The starting design is a 68-residue minibinder that lays two helices and their connecting loop against a DUF3833 family protein from Alphaproteobacteria. All structures and binding effects here are inferred by computation, not observed.

Target: MNRLYFAILPLALMASQATAAPLTDPLRFWVGRTETVSTIKVMMKKAFKTRSTGRGEIKPDGTLELVQRVEDEGQAPRERRWRIRKAGPNRFVGTMNEAKGPVVIEEVGGRYRFRFKMDGNLSVEQWITPQPGGKSGRSLLTIKKLGLTVAKSEGTIRKLD

Starting binder: NFESLSPEQREDLRRFRQAFAEIAQEVEERRRRGDTRPSIANPFGGYTLEELREIRQSLMRQFEARLQ

Here is the predicted structure of the unmutated complex.
Amino acid sequence: MNRLYFAILPLALMASQATAAPLTDPLRFWVGRTETVSTIKVMMKKAFKTRSTGRGEIKPDGTLELVQRVEDEGQAPRERRWRIRKAGPNRFVGTMNEAKGPVVIEEVGGRYRFRFKMDGNLSVEQWITPQPGGKSGRSLLTIKKLGLTVAKSEGTIRKLD
Amino acid sequence: NFESLSPEQREDLRRFRQAFAEIAQEVEERRRRGDTRPSIANPFGGYTLEELREIRQSLMRQFEARLQ
Repeated sequence: MNRLYFAILPLALMASQATAAPLTDPLRFWVGRTETVSTIKVMMKKAFKTRSTGRGEIKPDGTLELVQRVEDEGQAPRERRWRIRKAGPNRFVGTMNEAKGPVVIEEVGGRYRFRFKMDGNLSVEQWITPQPGGKSGRSLLTIKKLGLTVAKSEGTIRKLD
Repeated sequence: NFESLSPEQREDLRRFRQAFAEIAQEVEERRRRGDTRPSIANPFGGYTLEELREIRQSLMRQFEARLQ
């Protein structure tokens, strides 16, 4: 129906006021329980929702271990497991069980950019923007196949404490 | 035409063709095994032939936009 391009403009105009402050300890955001709710748009399909609930723990060596129960609309739940460690002032690296090869995370302007690959020549770029108060974040995710966009997702991440 | 494409543009054309071929193959494989529901980790399932044609057109437009 209508594409609300003016909604993008107000957000852009507010971006100078909503510039994300970097988290002091970004891995601790995930410690305890978290929830992510996203809407996913895959080419030629009706958008659908995915929800995940996670439990995270920082191990003695500083590595975050995060286990998420993932519920895609109409499918059996599955588990997504992350291991992420700090690898520099603005950089984190790790693994995720659905990823092919490493997960690389970089802090850019108070936002966190995830990059990793998946089977089928898929690449993922996800931006997480912390929200004021440090208890939630906005997620924007793009999936490309051999450089061509095939899916997008947007969602909200909340600490449940 | 193909002969007027730069080496980089020829690689983009190859990637477009490969991307669609792989999508079509995955759709058919999932149809055969009855696993047609899309997910973020497995996005390509449950497409009709007409939807596959629309996917091809969408990917082609993305490739063509890079020629500009």

Residues belong to the binder unless assigned to the target. Helix 1 lies along target Lys145, Leu146 and Leu148, with Glu22 forming a salt bridge to target Lys145 and a hydrogen bond to target Asn121. In the loop, Ile40, Pro43 and Phe44 cover hydrophobic strand residues, while Arg37 and Tyr47 hydrogen-bond to the target's backbone. Helix 2 rests on target Met43, Met44 and Leu148. This design is the first lead.

## Trial 1: I40M and Y47M

If I40M and Y47M are applied, predicted binding falls sharply. Met40 keeps the isoleucine's contacts, but Met47 gives up the tyrosine's hydrogen bond to the backbone of target Met43 and its packing against target Met44 and Lys45. The neighboring Gly46 also loses its bond to target Lys45, so position 47 is the likelier cause.

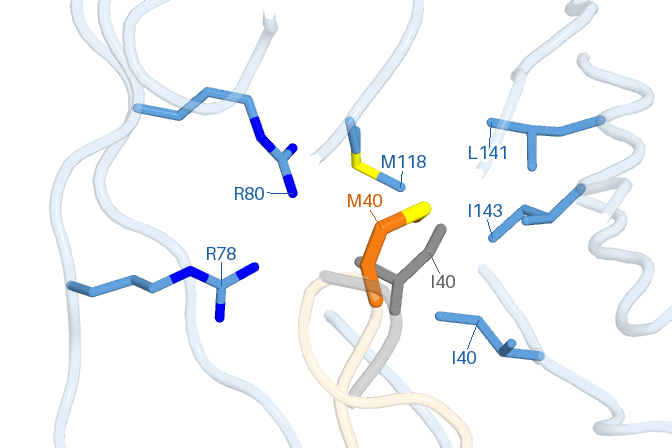
I40M is shown with the old side chain in gray, the new one in orange, and target residues including Ile40, Leu141 and Ile143 in blue. Here and below, any dashes link polar atoms that lie close in one sampled model; the description keeps to bonds found in a majority of the models.

## Trial 2: E22W and F63I

With E22W and F63I, affinity is expected to decrease greatly. The variant cannot be placed reliably, so its contacts are unknown. Phe63 hardly engaged the target, which puts suspicion on position 22: tryptophan has no negative charge to pair with target Lys145.

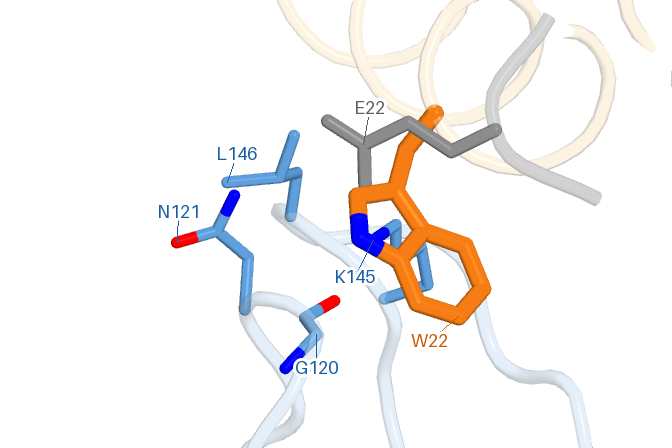
E22W is shown near target Asn121 and Lys145.

## Trial 3: R37F and F63Q

Following R37F and F63Q, the target is predicted to be bound less well than by the current lead. Phe37 retains the main-chain bond to target Gln75, but its ring cannot replace arginine's hydrogen bond to the backbone of target Gly74. That may explain the decline, since position 63 remains peripheral.

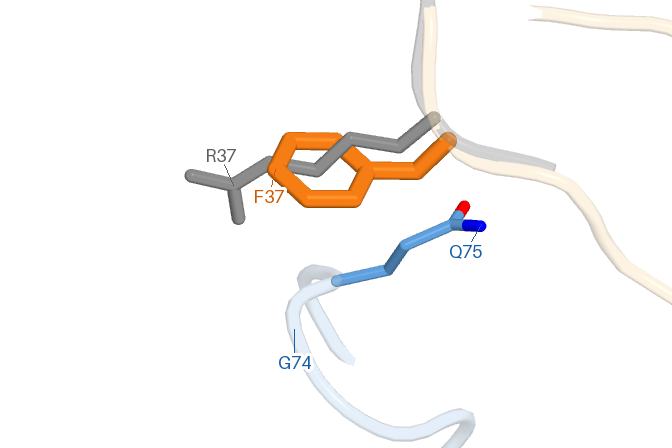
R37F is shown beside target Gly74 and Gln75.

## Trial 4: F44Y and R66K

The modelled interaction of the F44Y, R66K variant keeps about the strength of the current lead. Tyr44 stays on target Val150 and adds target Met43, while Lys66 drops the bond to the backbone of target Gly147. The binder shifts, gaining a salt bridge from Glu26 to target Lys145 but shedding loop contacts. Gains and losses seem to cancel, and neither change is kept.

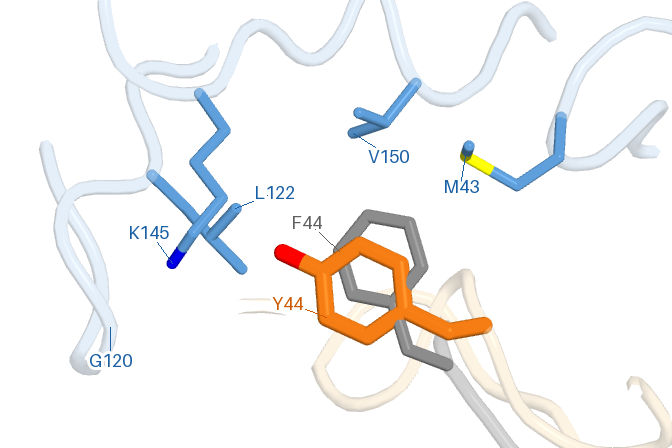
F44Y is shown with target Met43 and Val150.

## Trial 5: P43Y and F63W

Under P43Y and F63W, computed binding is much worse. Tyr43 still meets target Val42 but trades target Leu122 for target Ile40, while Trp63 stays marginal. The binder moves, and Pro38 loses its hold on target Phe48 and Gln75. A rigid aromatic ring may be too bulky at position 43.

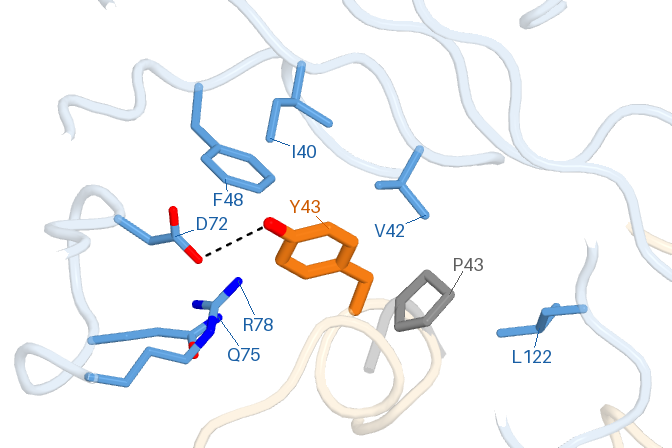
P43Y is shown among target Ile40, Val42, Phe48 and Leu122.

## Trial 6: I55S and Q62F

If I55S and Q62F are introduced, predicted binding drops steeply. Small, polar Ser55 reaches target Met44 but no longer covers target Met43. Phe62 loses glutamine's packing against target Leu148 and Thr149, along with its hydrogen bond to the latter's backbone. Either loss could loosen helix 2, despite new contacts from helix 1.

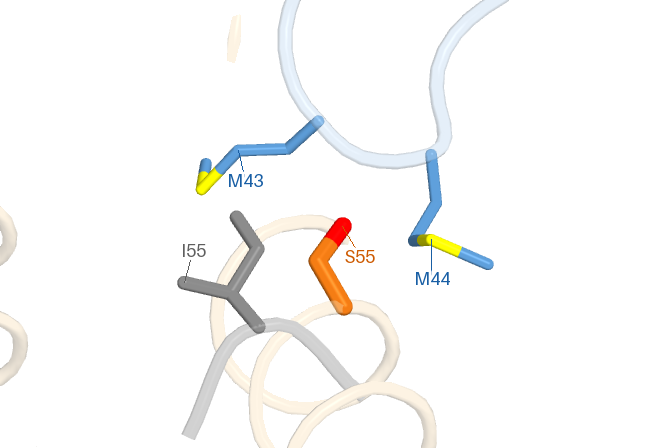
I55S is shown against target Met43 and Met44.

## Trial 7: I40M and P43L

With I40M and P43L, affinity is expected to increase. Leu43 keeps proline's contacts with target Val42 and Leu122 and takes over target Ile143 from position 40. The Met40 backbone now bonds to target Asp72, and Ser39 and Ala41 settle against target Asp72 and Arg78, respectively. A closer-fitting loop plausibly outweighs the hydrogen bonds lost at Pro38 and Arg66. Both changes enter the current lead, though neither can take the credit alone.

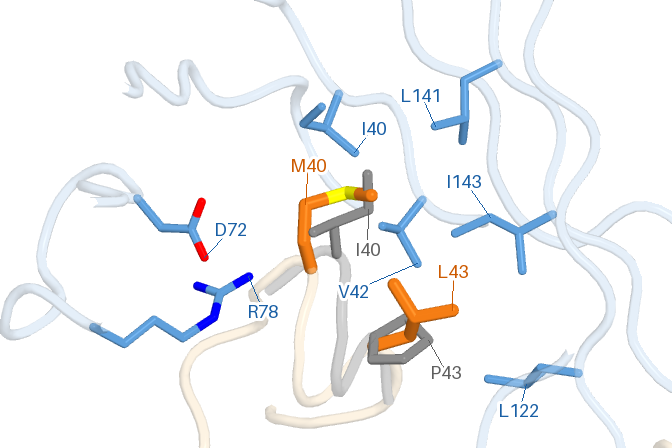
I40M and P43L are shown with target Val42, Asp72, Leu122 and Ile143.

## Trial 8: E22F and L43V

Following E22F and L43V, the target is predicted to be bound far more weakly than by the current lead. No dependable arrangement of the complex emerges. As in trial 2, an aromatic residue removes the charge facing target Lys145, though the shorter Val43 might also fall short of target Ile143.

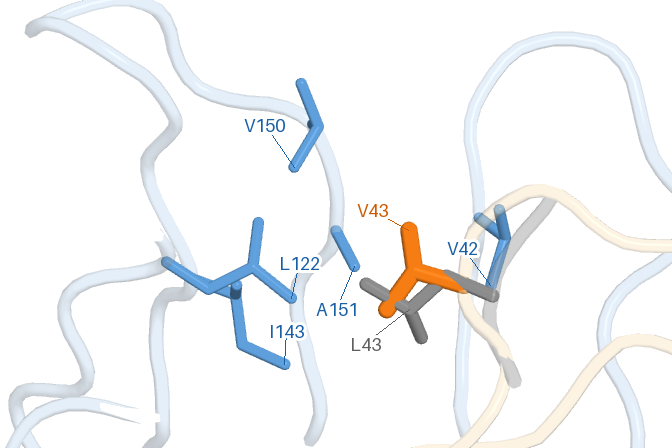
L43V is shown near target Val42, Leu122 and Ile143.

## Trial 9: A19F and S58L

The modelled interaction of the A19F, S58L variant loses much strength against the current lead. Phe19 extends to target Met43, Leu148 and Val150, and Leu58 reaches target Leu4 and Met44. However, Leu59 leaves target Met43 and Leu148, and Gln62 also leaves target Leu148. The new ring may compete with helix 2 for the same surface.

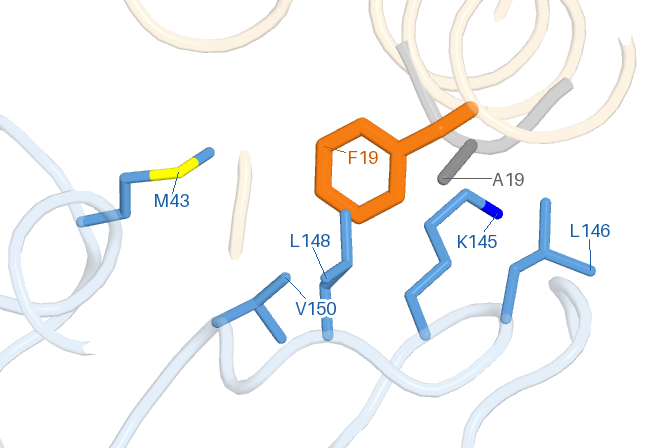
A19F is shown among target Met43, Lys145, Leu146, Leu148 and Val150.

## Trial 10: R37L and A41L

Under R37L and A41L, computed binding is far worse. The Leu37 side chain cannot hydrogen-bond to target Gly74, and Leu41 abandons alanine's contact with target Arg78, only grazing other residues. Both changes appear to remove a loop attachment without supplying useful hydrophobic packing of their own.

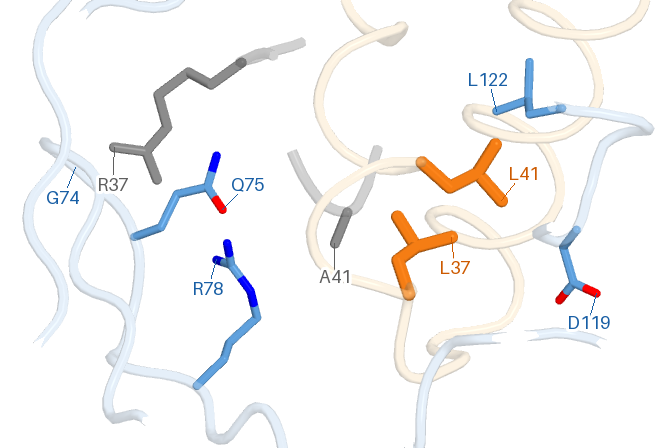
A41L and R37L are shown with target Gly74, Arg78 and Leu122.

## Trial 11: F44W and Y47K

If F44W and Y47K are made, predicted binding goes down substantially. Trp44 covers target Val150, as phenylalanine did. Lys47 loses the bond to the backbone of target Met43 and brings a like charge near target Lys45. Backbone bonds from Met40 and Gly46 vanish too. Together with trial 1, this suggests that Tyr47 helps seat the loop.

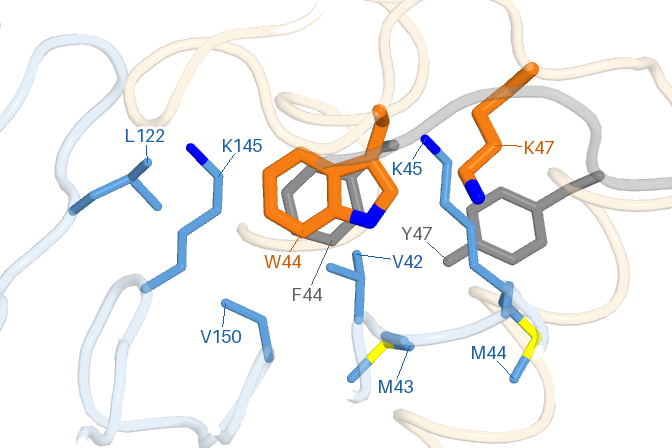
F44W and Y47K are shown near target Met43, Lys45 and Val150.

## Trial 12: A41V and I55V

With A41V and I55V, affinity is expected to rise. Val41 holds on to target Arg78 and adds target Glu98, while Val55 preserves packing against target Met43 and Met44. Arg37 also regains its main-chain bond to target Gln75. Compact valine may fit position 41 where leucine did not, although its effect is not isolated. Both changes join the current lead.

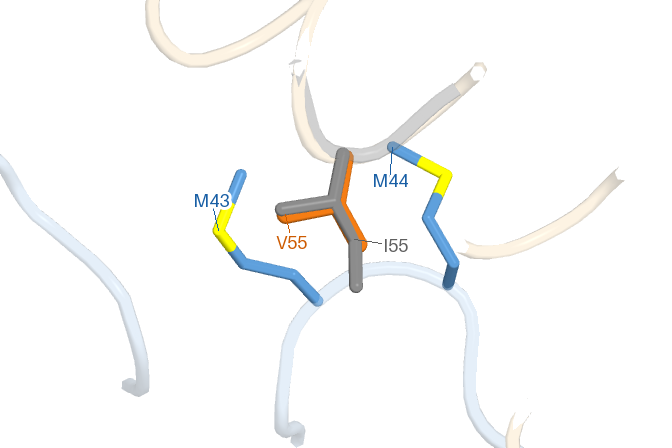
I55V is shown beside target Met43 and Met44.

## Trial 13: R15N and E54G

Following R15N and E54G, the target is predicted to be bound about as well as by the current lead. Asn15 still touches target Leu146, whereas Gly54 largely gives up target Met44. That contact seems dispensable, as does some packing lost from Phe16, Ala19 and Tyr47. The lead is unchanged.

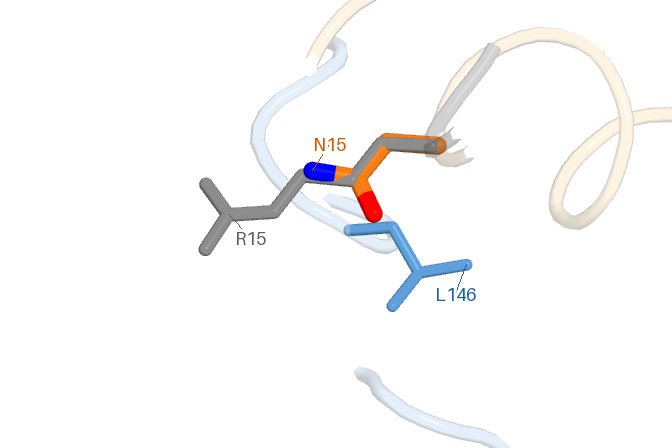
R15N is shown next to target Leu146.

## Trial 14: V27A and E54G

The modelled interaction of the V27A, E54G variant roughly matches the current lead in strength. Position 27 has no lasting target contact with either side chain, and Gly54 again only brushes target Met44. Contacts elsewhere are both gained and lost. This supports a minor role for Glu54, and neither change is retained.

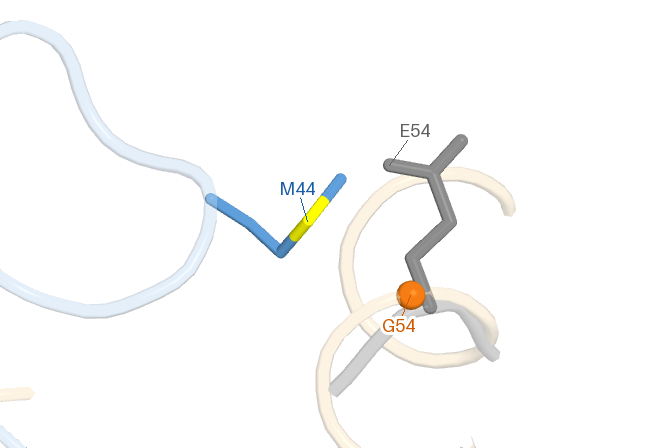
E54G is shown next to target Met44.

## Trial 15: R37Q and E51M

Under R37Q and E51M, computed binding is worse. Gln37 stays with target Gln75 but loses the bond to target Gly74. Met51 lies against target Met44 and Lys45, at the cost of glutamate's salt bridge to that lysine. The added packing apparently does not repay the lost polar interactions.

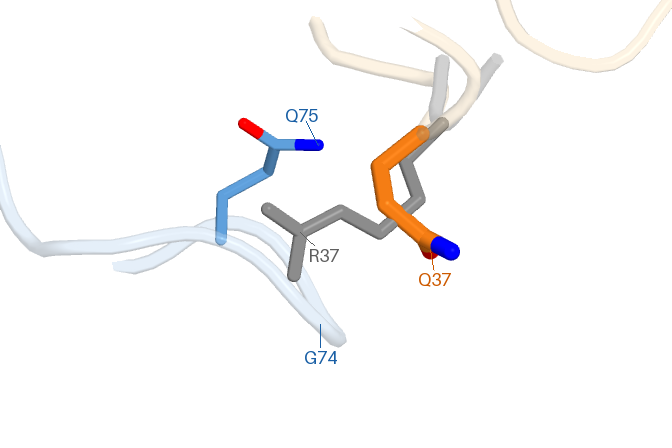
R37Q is shown with target Gly74 and Gln75.

## Trial 16: Q18E and P38F

If Q18E and P38F are applied, predicted binding falls a long way. Glu18 maintains contact with target Leu146, and Phe38 keeps target Phe48 while adding target Val42. Yet Arg37 and Ser39 lose contacts around target Gly74 and Gln75. Proline may hold the loop in a shape that serves its neighbors.

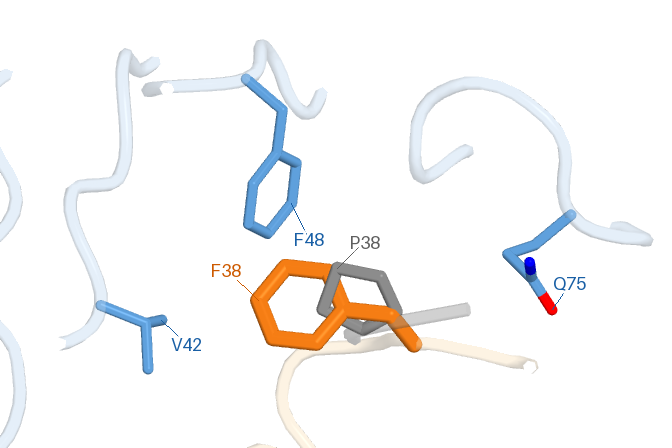
P38F is shown among target Val42, Phe48 and Gln75.

## Trial 17: R15V and A19M

With R15V and A19M, affinity is expected to decrease greatly. Val15 nearly loses target Leu146, while Met19 adds target Leu148 to alanine's contacts. Elsewhere, Gln62 stops packing against target Thr149 and Met40 loses its bond to target Asp72. As with phenylalanine, bulk at position 19 may disturb how the binder sits.

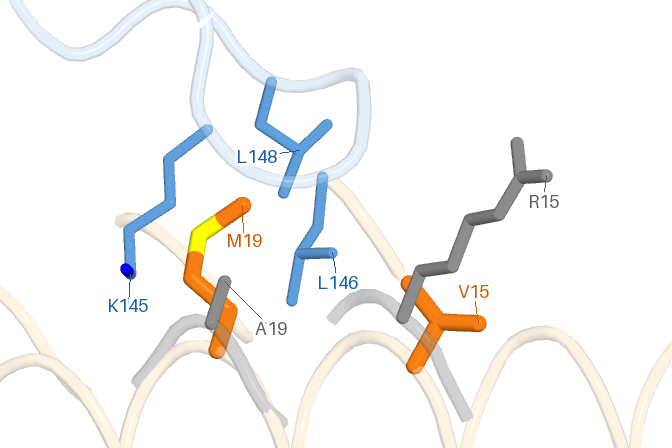
A19M and R15V are shown along target Lys145, Leu146 and Leu148.

## What this target wants

The best design comes from trial 12 and carries I40M, A41V, P43L and I55V. Its interface is modelled with confidence, and its predicted binding is far better than that of the starting design.

Final binder: NFESLSPEQREDLRRFRQAFAEIAQEVEERRRRGDTRPSMVNLFGGYTLEELREVRQSLMRQFEARLQ

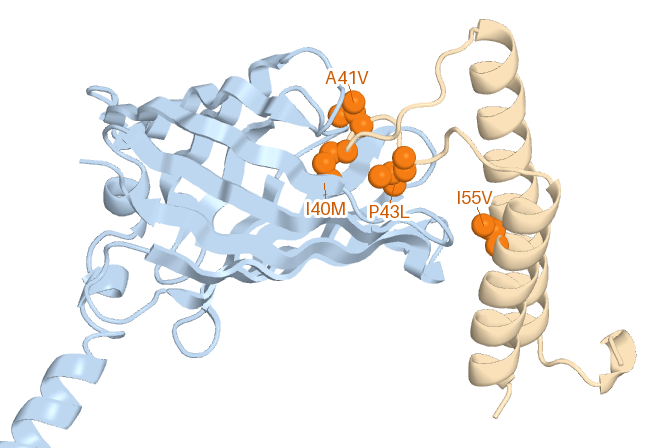
The final complex is shown with the target in pale blue, the binder in pale orange, and the changed side chains as orange spheres.

The predictions favor a loop that covers the target's strands with moderately sized nonpolar side chains: Met40 on target Ile40, Val41 against target Arg78 and Glu98, and Leu43 across target Val42, Leu122 and Ile143. They also favor proline at 38 and phenylalanine, or perhaps tyrosine, at 44. On helix 2, aliphatic Val55 and Leu59 suit the patch formed by target Met43, Met44 and Leu148.

Around this packing, the predictions favor specific polar partners: acidic Glu22 and Glu51 for target Lys145 and Lys45, and the hydrogen-bonding side chains of Arg37, Tyr47 and Gln62 for the target's backbone. Positions 27 and 54 appear tolerant.

The predictions argue against trading those polar partners for hydrophobic bulk, enlarging Ala19, or placing aromatic rings at 38 or 43, leucine at 41, lysine at 47 or serine at 55. Because every trial pairs its changes, these single-position preferences remain inferences.